User: The target is 2-amino-4-hydroxy-6-hydroxymethyldihydropteridine pyrophosphokinase from Segatella: MSNSVKIILSIGSNVNQMENVLYAKSLLKCLLDNIHFTEMIWTEPIGIVSDKYVNCMAEAMTAMHLDKLQFELKKIEQLCGRQPEDKERGTVHMDIDILKYGDKRLHLKDWERPYVKQLMVLL

The starting binder is a nanobody: EVQLQESGGGLVQAGGSLRLSCAASGSIFSIYNFGWYRQAPGKQREVVAVIFSNGIADYVDSVKGRFTISRDNAKNTVYLQMNSLKPEDTAVYYCNVFRPGASRPNEWGKGTLVTVSS

Co-folded model of the target and the binder:
């Protein structure tokens, strides 16, 4: 019996965008099994005035429980330079969101965003 | 703390190849991640390829399949093999320690100029 579940991640940065996304991808390859990434695309910010984003999405397998996975993803965000004050400055060094964990959908509003729809088809 | 010297640039016809070298000195080479970066006239410096201490490499989409980054820990050297060169690859190429979240970036070297003629 497999304890592994399929997950979908959204990955984004609006500062040092390509460098931060490439670094996050390398750390995710070490953390997760059978990971597949979409291409990286440039997108306009949603809801705030900030620099452009680079986004990609990933599909992978994990045996981690959801809370353990969230903890590990938070560590990757911090390694990319995330600071508590970044939100007030409109700076996103790295956001990694779980959009799907097994049969559960998370961040439901994000599923309606144009770049998510665009990249989801490529997974 | 890590001193880096780029070499291997030059003038090449479109479709040609060049191999860049990055000699590293200072701290222990084998524990660092490295990147190749480029800056075209009037543009910001951008990363093009990265190689991690465990040997895993990754690339921006525009160079995938054409560029290969590698490292030789015995020689303290990082390489960038550039094949199928295009005029839009024209830039000064730099190598550096790849640490996107670090607060103290390593100093940039002089770089090596790559010019791709049509």
């Amino acid at each position: 019996m497999s304890n592994s579940v399929k997950i979908i991640l959204s990955i984004g940065s609006n500062v040092n965008q390509m460098e931060n996304v490439l670094y996050a991808k390398s750390l995710l390859k070490c953390l997760l099994d059978n990971i597949h990434f979409t291409e990286m695309i440039w997108t306009e910010p949603i809801g705030i005035v900030s620099d452009k984003y680079v986004n990609c999405m990933a599909e992978a397998m994990t045996a981690m429980h959801l809370d353990k996975l969230q903890f590990e993803l938070k560590k990757i965000e911090q390694l990319c330079g995330r600071q508590p004050e970044d939100k007030e400055r409109g700076t996103v060094h790295m956001d990694i969101d779980i959009l799907k964990y097994g049969d559960k959908r998370l961040h439901l509003k994000d599923w309606e965003r144009p770049y998510v729809k665009q990249l989801m088809v490529l997974l | 703390e890590v001193q880096l010297q780029e070499s291997g640039g030059g003038l090449v016809q479109a479709g040609g190849s060049l191999r860049l070298s990055c000699a590293a000195s200072g701290s222990i080479f084998s524990i660092y991640n490295f990147g190749w970066y480029r800056q075209a006239p009037g543009k910001q410096r951008e990363v093009v390829a990265v190689i991690f201490s465990n040997g895993i490499a990754d690339y921006v989409d525009s160079v995938k399949g054409r560029f290969t980054i590698s490292r030789d820990n015995a020689k303290n050297t990082v390489y960038l093999q550039m094949n199928s060169l295009k005029p839009e690859d024209t830039a000064v190429y730099y190598c550096n320690v790849f640490r996107p979240g670090a607060s103290r970036p390593n100093e940039w070297g002089k770089g090596t100029l790559v010019t791709v003629s049509s």

How does it sit on the target?

Advisor: Mostly along one helix. Every structure and binding effect here is computed rather than measured. Numbering is sequential along each chain, with no antibody scheme.

In the binder's framework, Tyr37 hydrogen-bonds to target Glu19, and Val47 rests against Met18, Glu19 and Leu22. Binder Asp61 meets a target loop at Glu39 and Met40, while binder Lys64 sits near the like-charged Lys25.

In CDR2, Phe52 covers target Tyr23 and Ser26, and Asp58 touches Leu22 and forms salt bridges with Lys25 and Lys29. In CDR3, Phe98 and Pro100 lie against target Glu19 and Tyr23.

User: Call the best design at each step the parent. Does P100Q reduce binding to the target?

Advisor: Yes, it reduces predicted binding. Binder Pro100 rests against target Glu19, Asn20 and Tyr23, whereas the glutamine variant cannot be placed reliably. Proline's rigid ring may help shape CDR3. The parent stays.

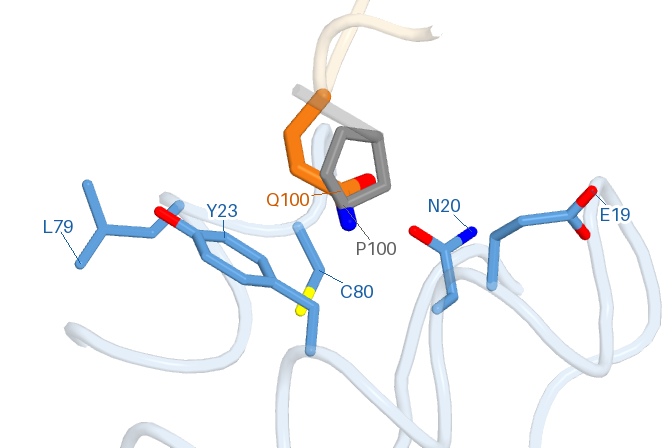
P100Q near target Glu19, Asn20 and Tyr23, with the old side chain gray, the new one orange and target residues blue. The close-ups each come from a single predicted structure, whose polar contacts are dashed; the text follows the consensus of the predictions, so the two can differ.

User: Is Y32N expected to increase affinity?

Advisor: No; a decrease is expected, so Tyr32 stays. This CDR1 residue has no consistent target contact, yet the variant's placement becomes uncertain. The contacts don't explain why.

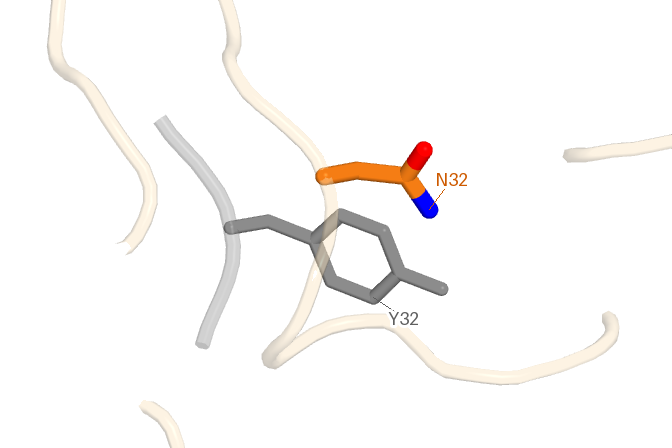
Y32N, with no target residue close enough to draw.

User: How do V50I and D58E together change affinity?

Advisor: They are predicted to raise it greatly, and this variant becomes the parent. Binder Val50 only grazes target Leu22, while the larger Ile50 sits against Glu19 and Leu22. Binder Glu58 keeps the salt bridges and Leu22 contact, and its longer chain also lies along Lys25, Ser26 and Lys29. Elsewhere, binder Ile56 gains target Ser26, and binder Pro100 leaves Glu19 and Asn20. Extra reach plausibly helps, but neither edit can be credited alone.

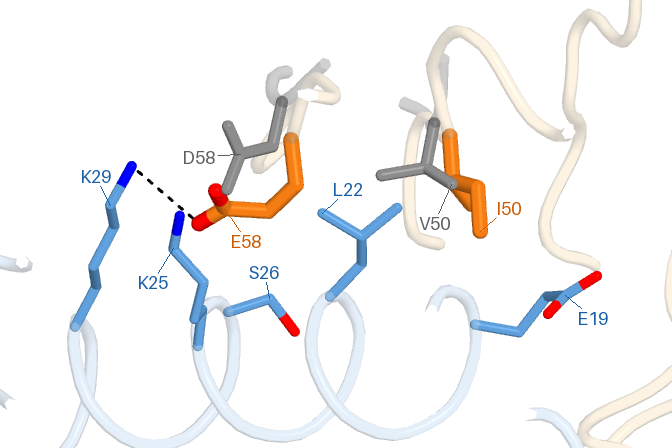
V50I and D58E beside target Glu19, Leu22, Lys25, Ser26 and Lys29.

User: Is the variant with F98H and S103A a stronger binder than the parent, or a weaker one?

Advisor: A much weaker one, as modelled, so both edits are dropped. Binder His98 meets target Glu19 as Phe98 does, and Ala103 skims target Asn16 as Ser103 does. Binder Glu58 loses its packing against Lys29. A more polar ring may suit position 98 poorly, though these small contact changes hardly explain the loss.

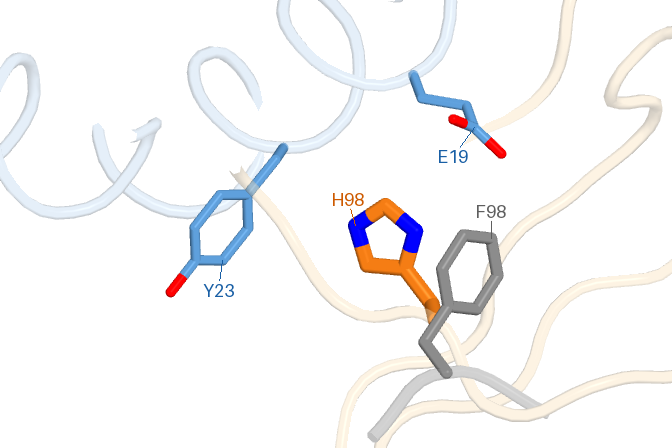
F98H beside target Glu19 and Tyr23.

User: Would the binder bind better or worse after S103R?

Advisor: Worse, by prediction, so Ser103 stays. Serine brushes target Asn16; arginine also reaches Glu19 and Cys80, but only glancingly. With no salt bridge formed, its bulk may bring little in return.

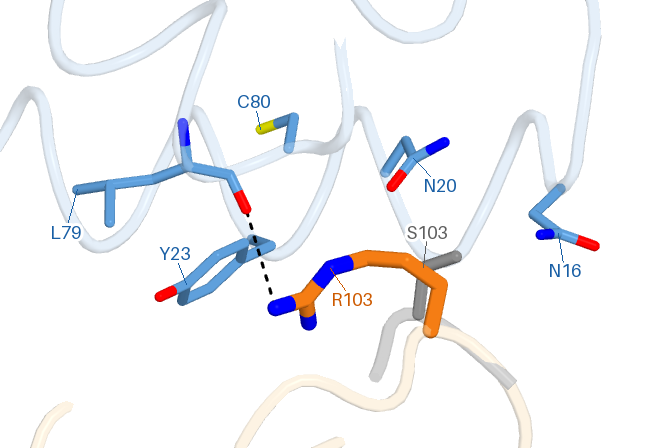
S103R near target Asn16, Asn20 and Cys80.

User: Rate E58Q for its effect on binding.

Advisor: Very harmful, the predictions say, so Glu58 stays. Binder Gln58 still lies along target Leu22, Lys25 and Ser26, but loses the salt bridges and the packing against Lys29. Glutamine is about glutamate's size but neutral, which suggests that these target lysines need a negative partner.

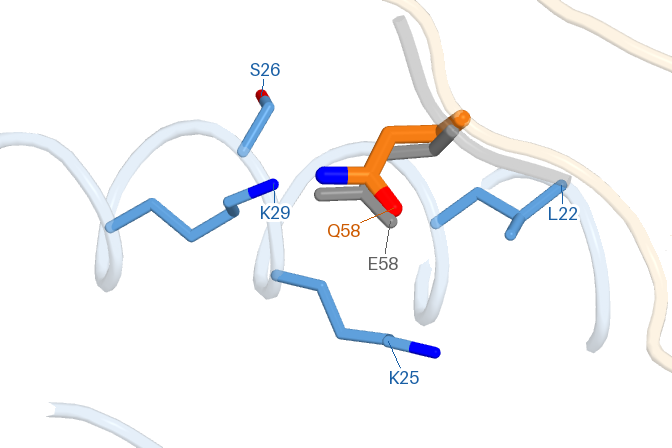
E58Q beside target Leu22, Lys25, Ser26 and Lys29.

User: Does E58D with R104G reduce binding?

Advisor: Yes, predicted binding falls sharply, and the parent stands. In the parent, Glu58 pairs with the target lysines and Arg104 rests on target Asn16; the variant has no dependable placement. A shorter acid, a floppier CDR3 or both could be responsible.

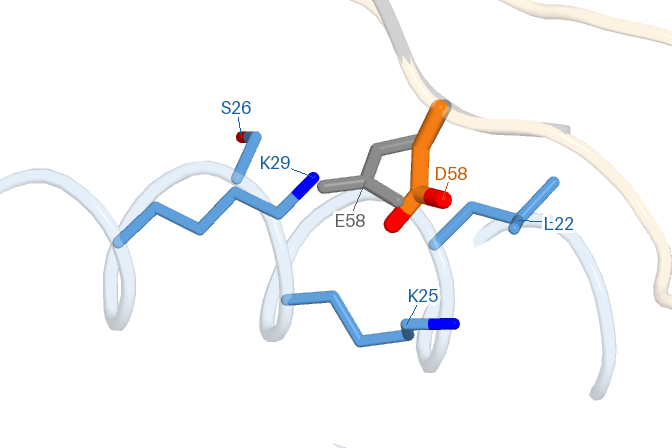
E58D laid onto the parent's pose, near target Lys25 and Lys29.

User: Is F52Y expected to increase affinity?

Advisor: No; a large decrease is expected, so it is dropped. Binder Tyr52 keeps target Tyr23 and hydrogen-bonds to its backbone, but loses Ser26. Binder Ile56 also loses Ser26, Glu58 loses packing against target Lys29, and Lys64 trades its like-charged neighbour Lys25 for Lys29. Accommodating the hydroxyl may displace CDR2, costing more than the new bond returns.

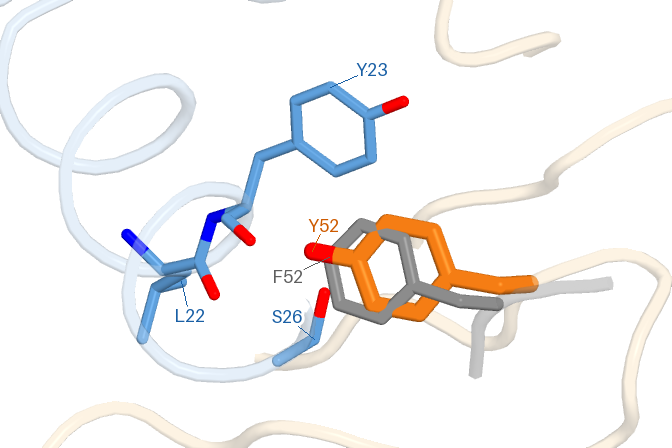
F52Y beside target Leu22, Tyr23 and Ser26.

User: How do N54D and G101A change affinity?

Advisor: They lower computed affinity greatly, and neither is kept. Binder Asn54 and Gly101 only graze target Cys30 and Leu79, respectively, and the variant's position is uncertain. The added charge or reduced backbone freedom might matter, but the contacts cannot say.

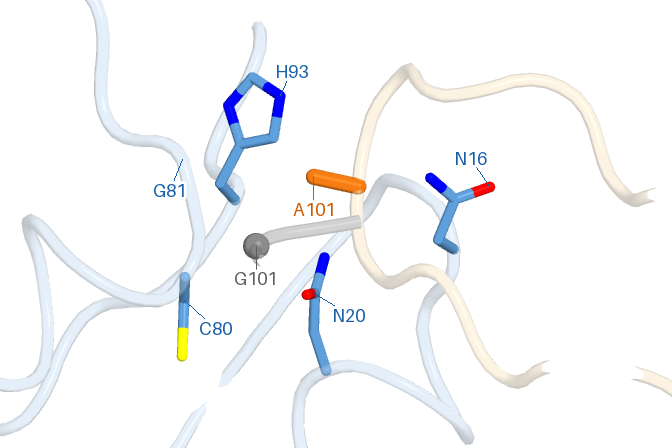
G101A laid onto the parent's pose, near target Asn20, Cys80 and Gly81.

User: Which better describes the F52M variant: stronger than the parent, or weaker?

Advisor: Stronger, as predicted, and it becomes the parent. Binder Met52 covers target Tyr23 and Ser26 just as Phe52 does, so the contacts alone don't explain the gain. A flexible, nonpolar chain may follow the helix surface better than a rigid ring.

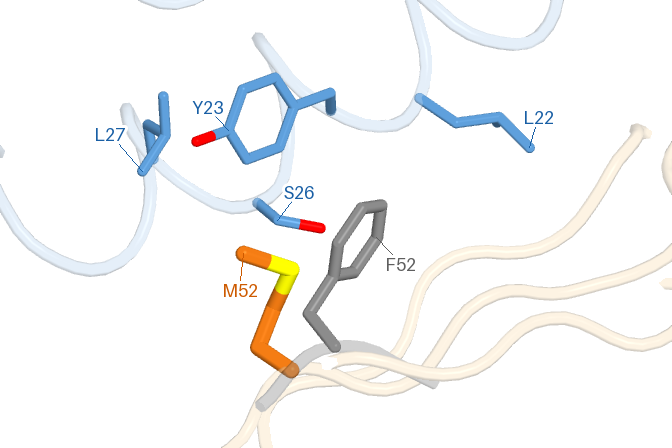
F52M beside target Tyr23, Ser26 and Leu27.

User: Would it bind better or worse after M52N and I56Q?

Advisor: Neither; modelled binding is similar, and the parent stays. Binder Asn52 gives up target Tyr23 but hydrogen-bonds to Ser26's side chain and backbone, while binder Asn33 takes up Tyr23 with packing and a hydrogen bond. Binder Gln56 keeps target Ser26 and Lys29 and, along with Asn54, gains target Cys30. The new contacts may offset the lost nonpolar packing.

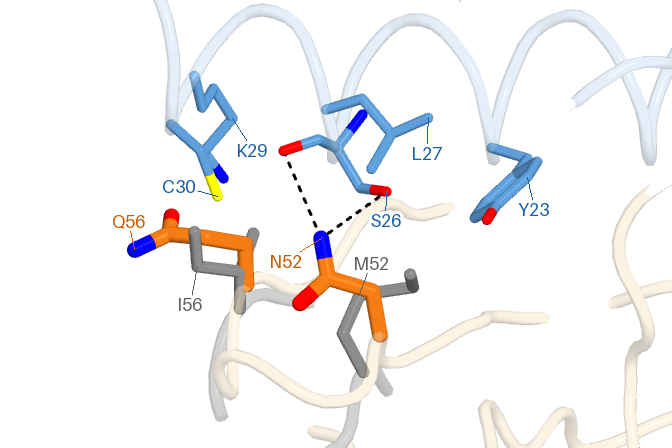
M52N and I56Q beside target Tyr23, Ser26, Lys29 and Cys30.

User: Rate I50W with F98H.

Advisor: Very harmful to predicted binding, so both are dropped. In the parent, Ile50 meets target Leu22, and Phe98 meets Glu19 and Tyr23; the variant finds no reliable fit. Tryptophan may crowd the helix, but F98H also appears in an earlier large loss, so either could be responsible.

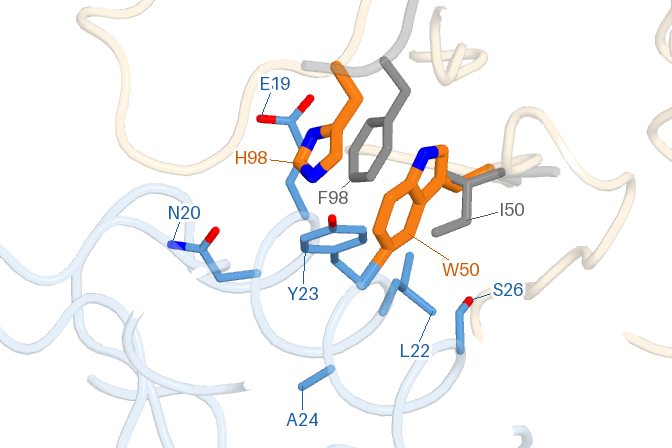
I50W and F98H near target Glu19, Leu22 and Tyr23.

User: Does I50V with M52L reduce binding?

Advisor: No, predicted binding holds, and the parent stays. Binder Val50 keeps target Leu22, and Leu52 keeps Tyr23 and Ser26. Similar aliphatic chains seem acceptable here, at least in this pairing.

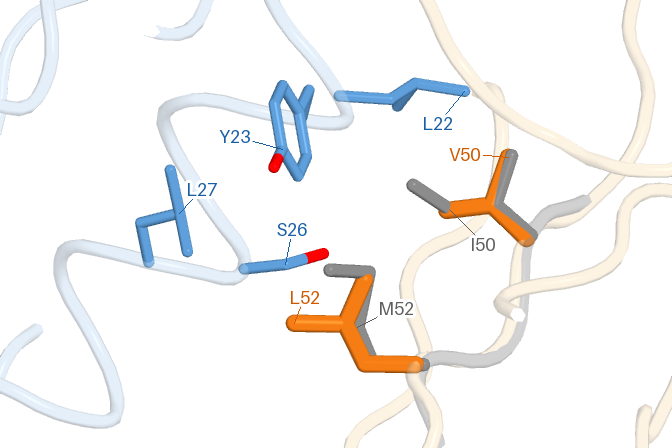
I50V and M52L beside target Leu22, Tyr23 and Ser26.

User: Is F98I expected to increase affinity?

Advisor: Yes, an increase is expected, and this becomes the parent. Binder Ile98 gives up target Glu19 but keeps Tyr23. Meanwhile binder Ile50, Met52 and Pro100 gain target Tyr23, Leu27 and Cys80, respectively. A smaller side chain that remains nonpolar may let its neighbours settle closer.

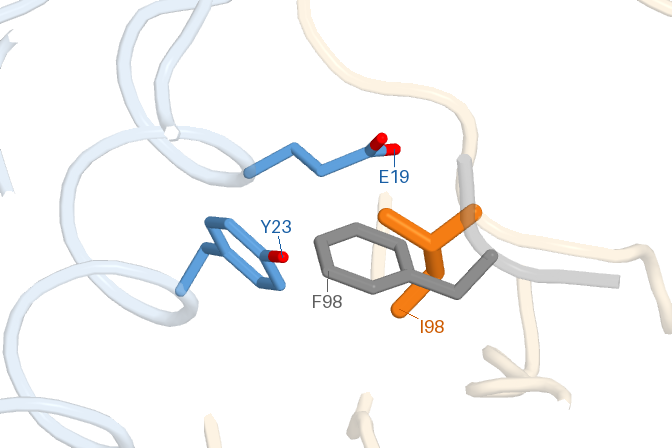
F98I beside target Glu19 and Tyr23.

User: How does P100V change affinity?

Advisor: It is predicted to lower it, so Pro100 stays. Binder Val100 keeps target Tyr23 and Cys80 and adds Leu79, but binder Met52 loses Leu27. As with glutamine, the cost may come from losing proline's backbone constraint.

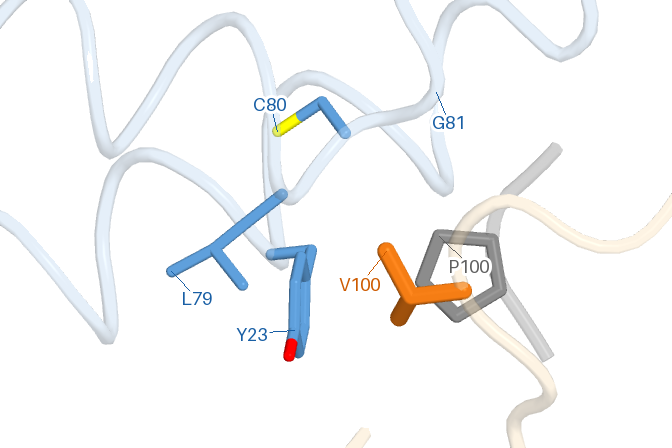
P100V beside target Tyr23, Leu79 and Cys80.

User: Which design is best overall?

Advisor: The one carrying V50I, F52M, D58E and F98I, with a confidently modelled interface and far better predicted binding than the start: EVQLQESGGGLVQAGGSLRLSCAASGSIFSIYNFGWYRQAPGKQREVVAIIMSNGIAEYVDSVKGRFTISRDNAKNTVYLQMNSLKPEDTAVYYCNVIRPGASRPNEWGKGTLVTVSS

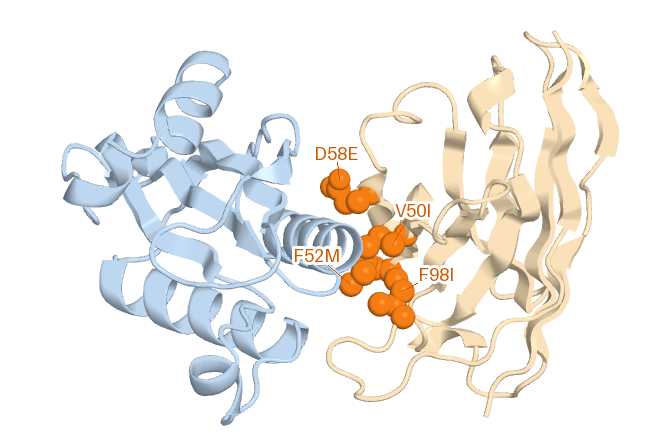
The final complex, with the target pale blue, the binder pale orange and the changed side chains as orange spheres.

User: What does this target want from a binder?

Advisor: The predictions favor glutamate at binder position 58, reaching target Lys25 and Lys29, and medium-sized aliphatic chains at 50, 52 and 98 around target Leu22, Tyr23, Ser26 and Leu27. Asparagine at 52 paired with glutamine at 56 is a comparable polar alternative. They also favor proline at 100. Framework Tyr37, Val47 and Asp61 keep their starting contacts, though no variant tests them.

The predictions argue against neutralizing position 58, placing tyrosine at 52 or arginine at 103, and swapping Tyr32 for asparagine. Histidine at 98 and tryptophan at 50 also look risky, but like N54D, G101A, S103A and R104G, they fare badly in paired edits and are never tested alone.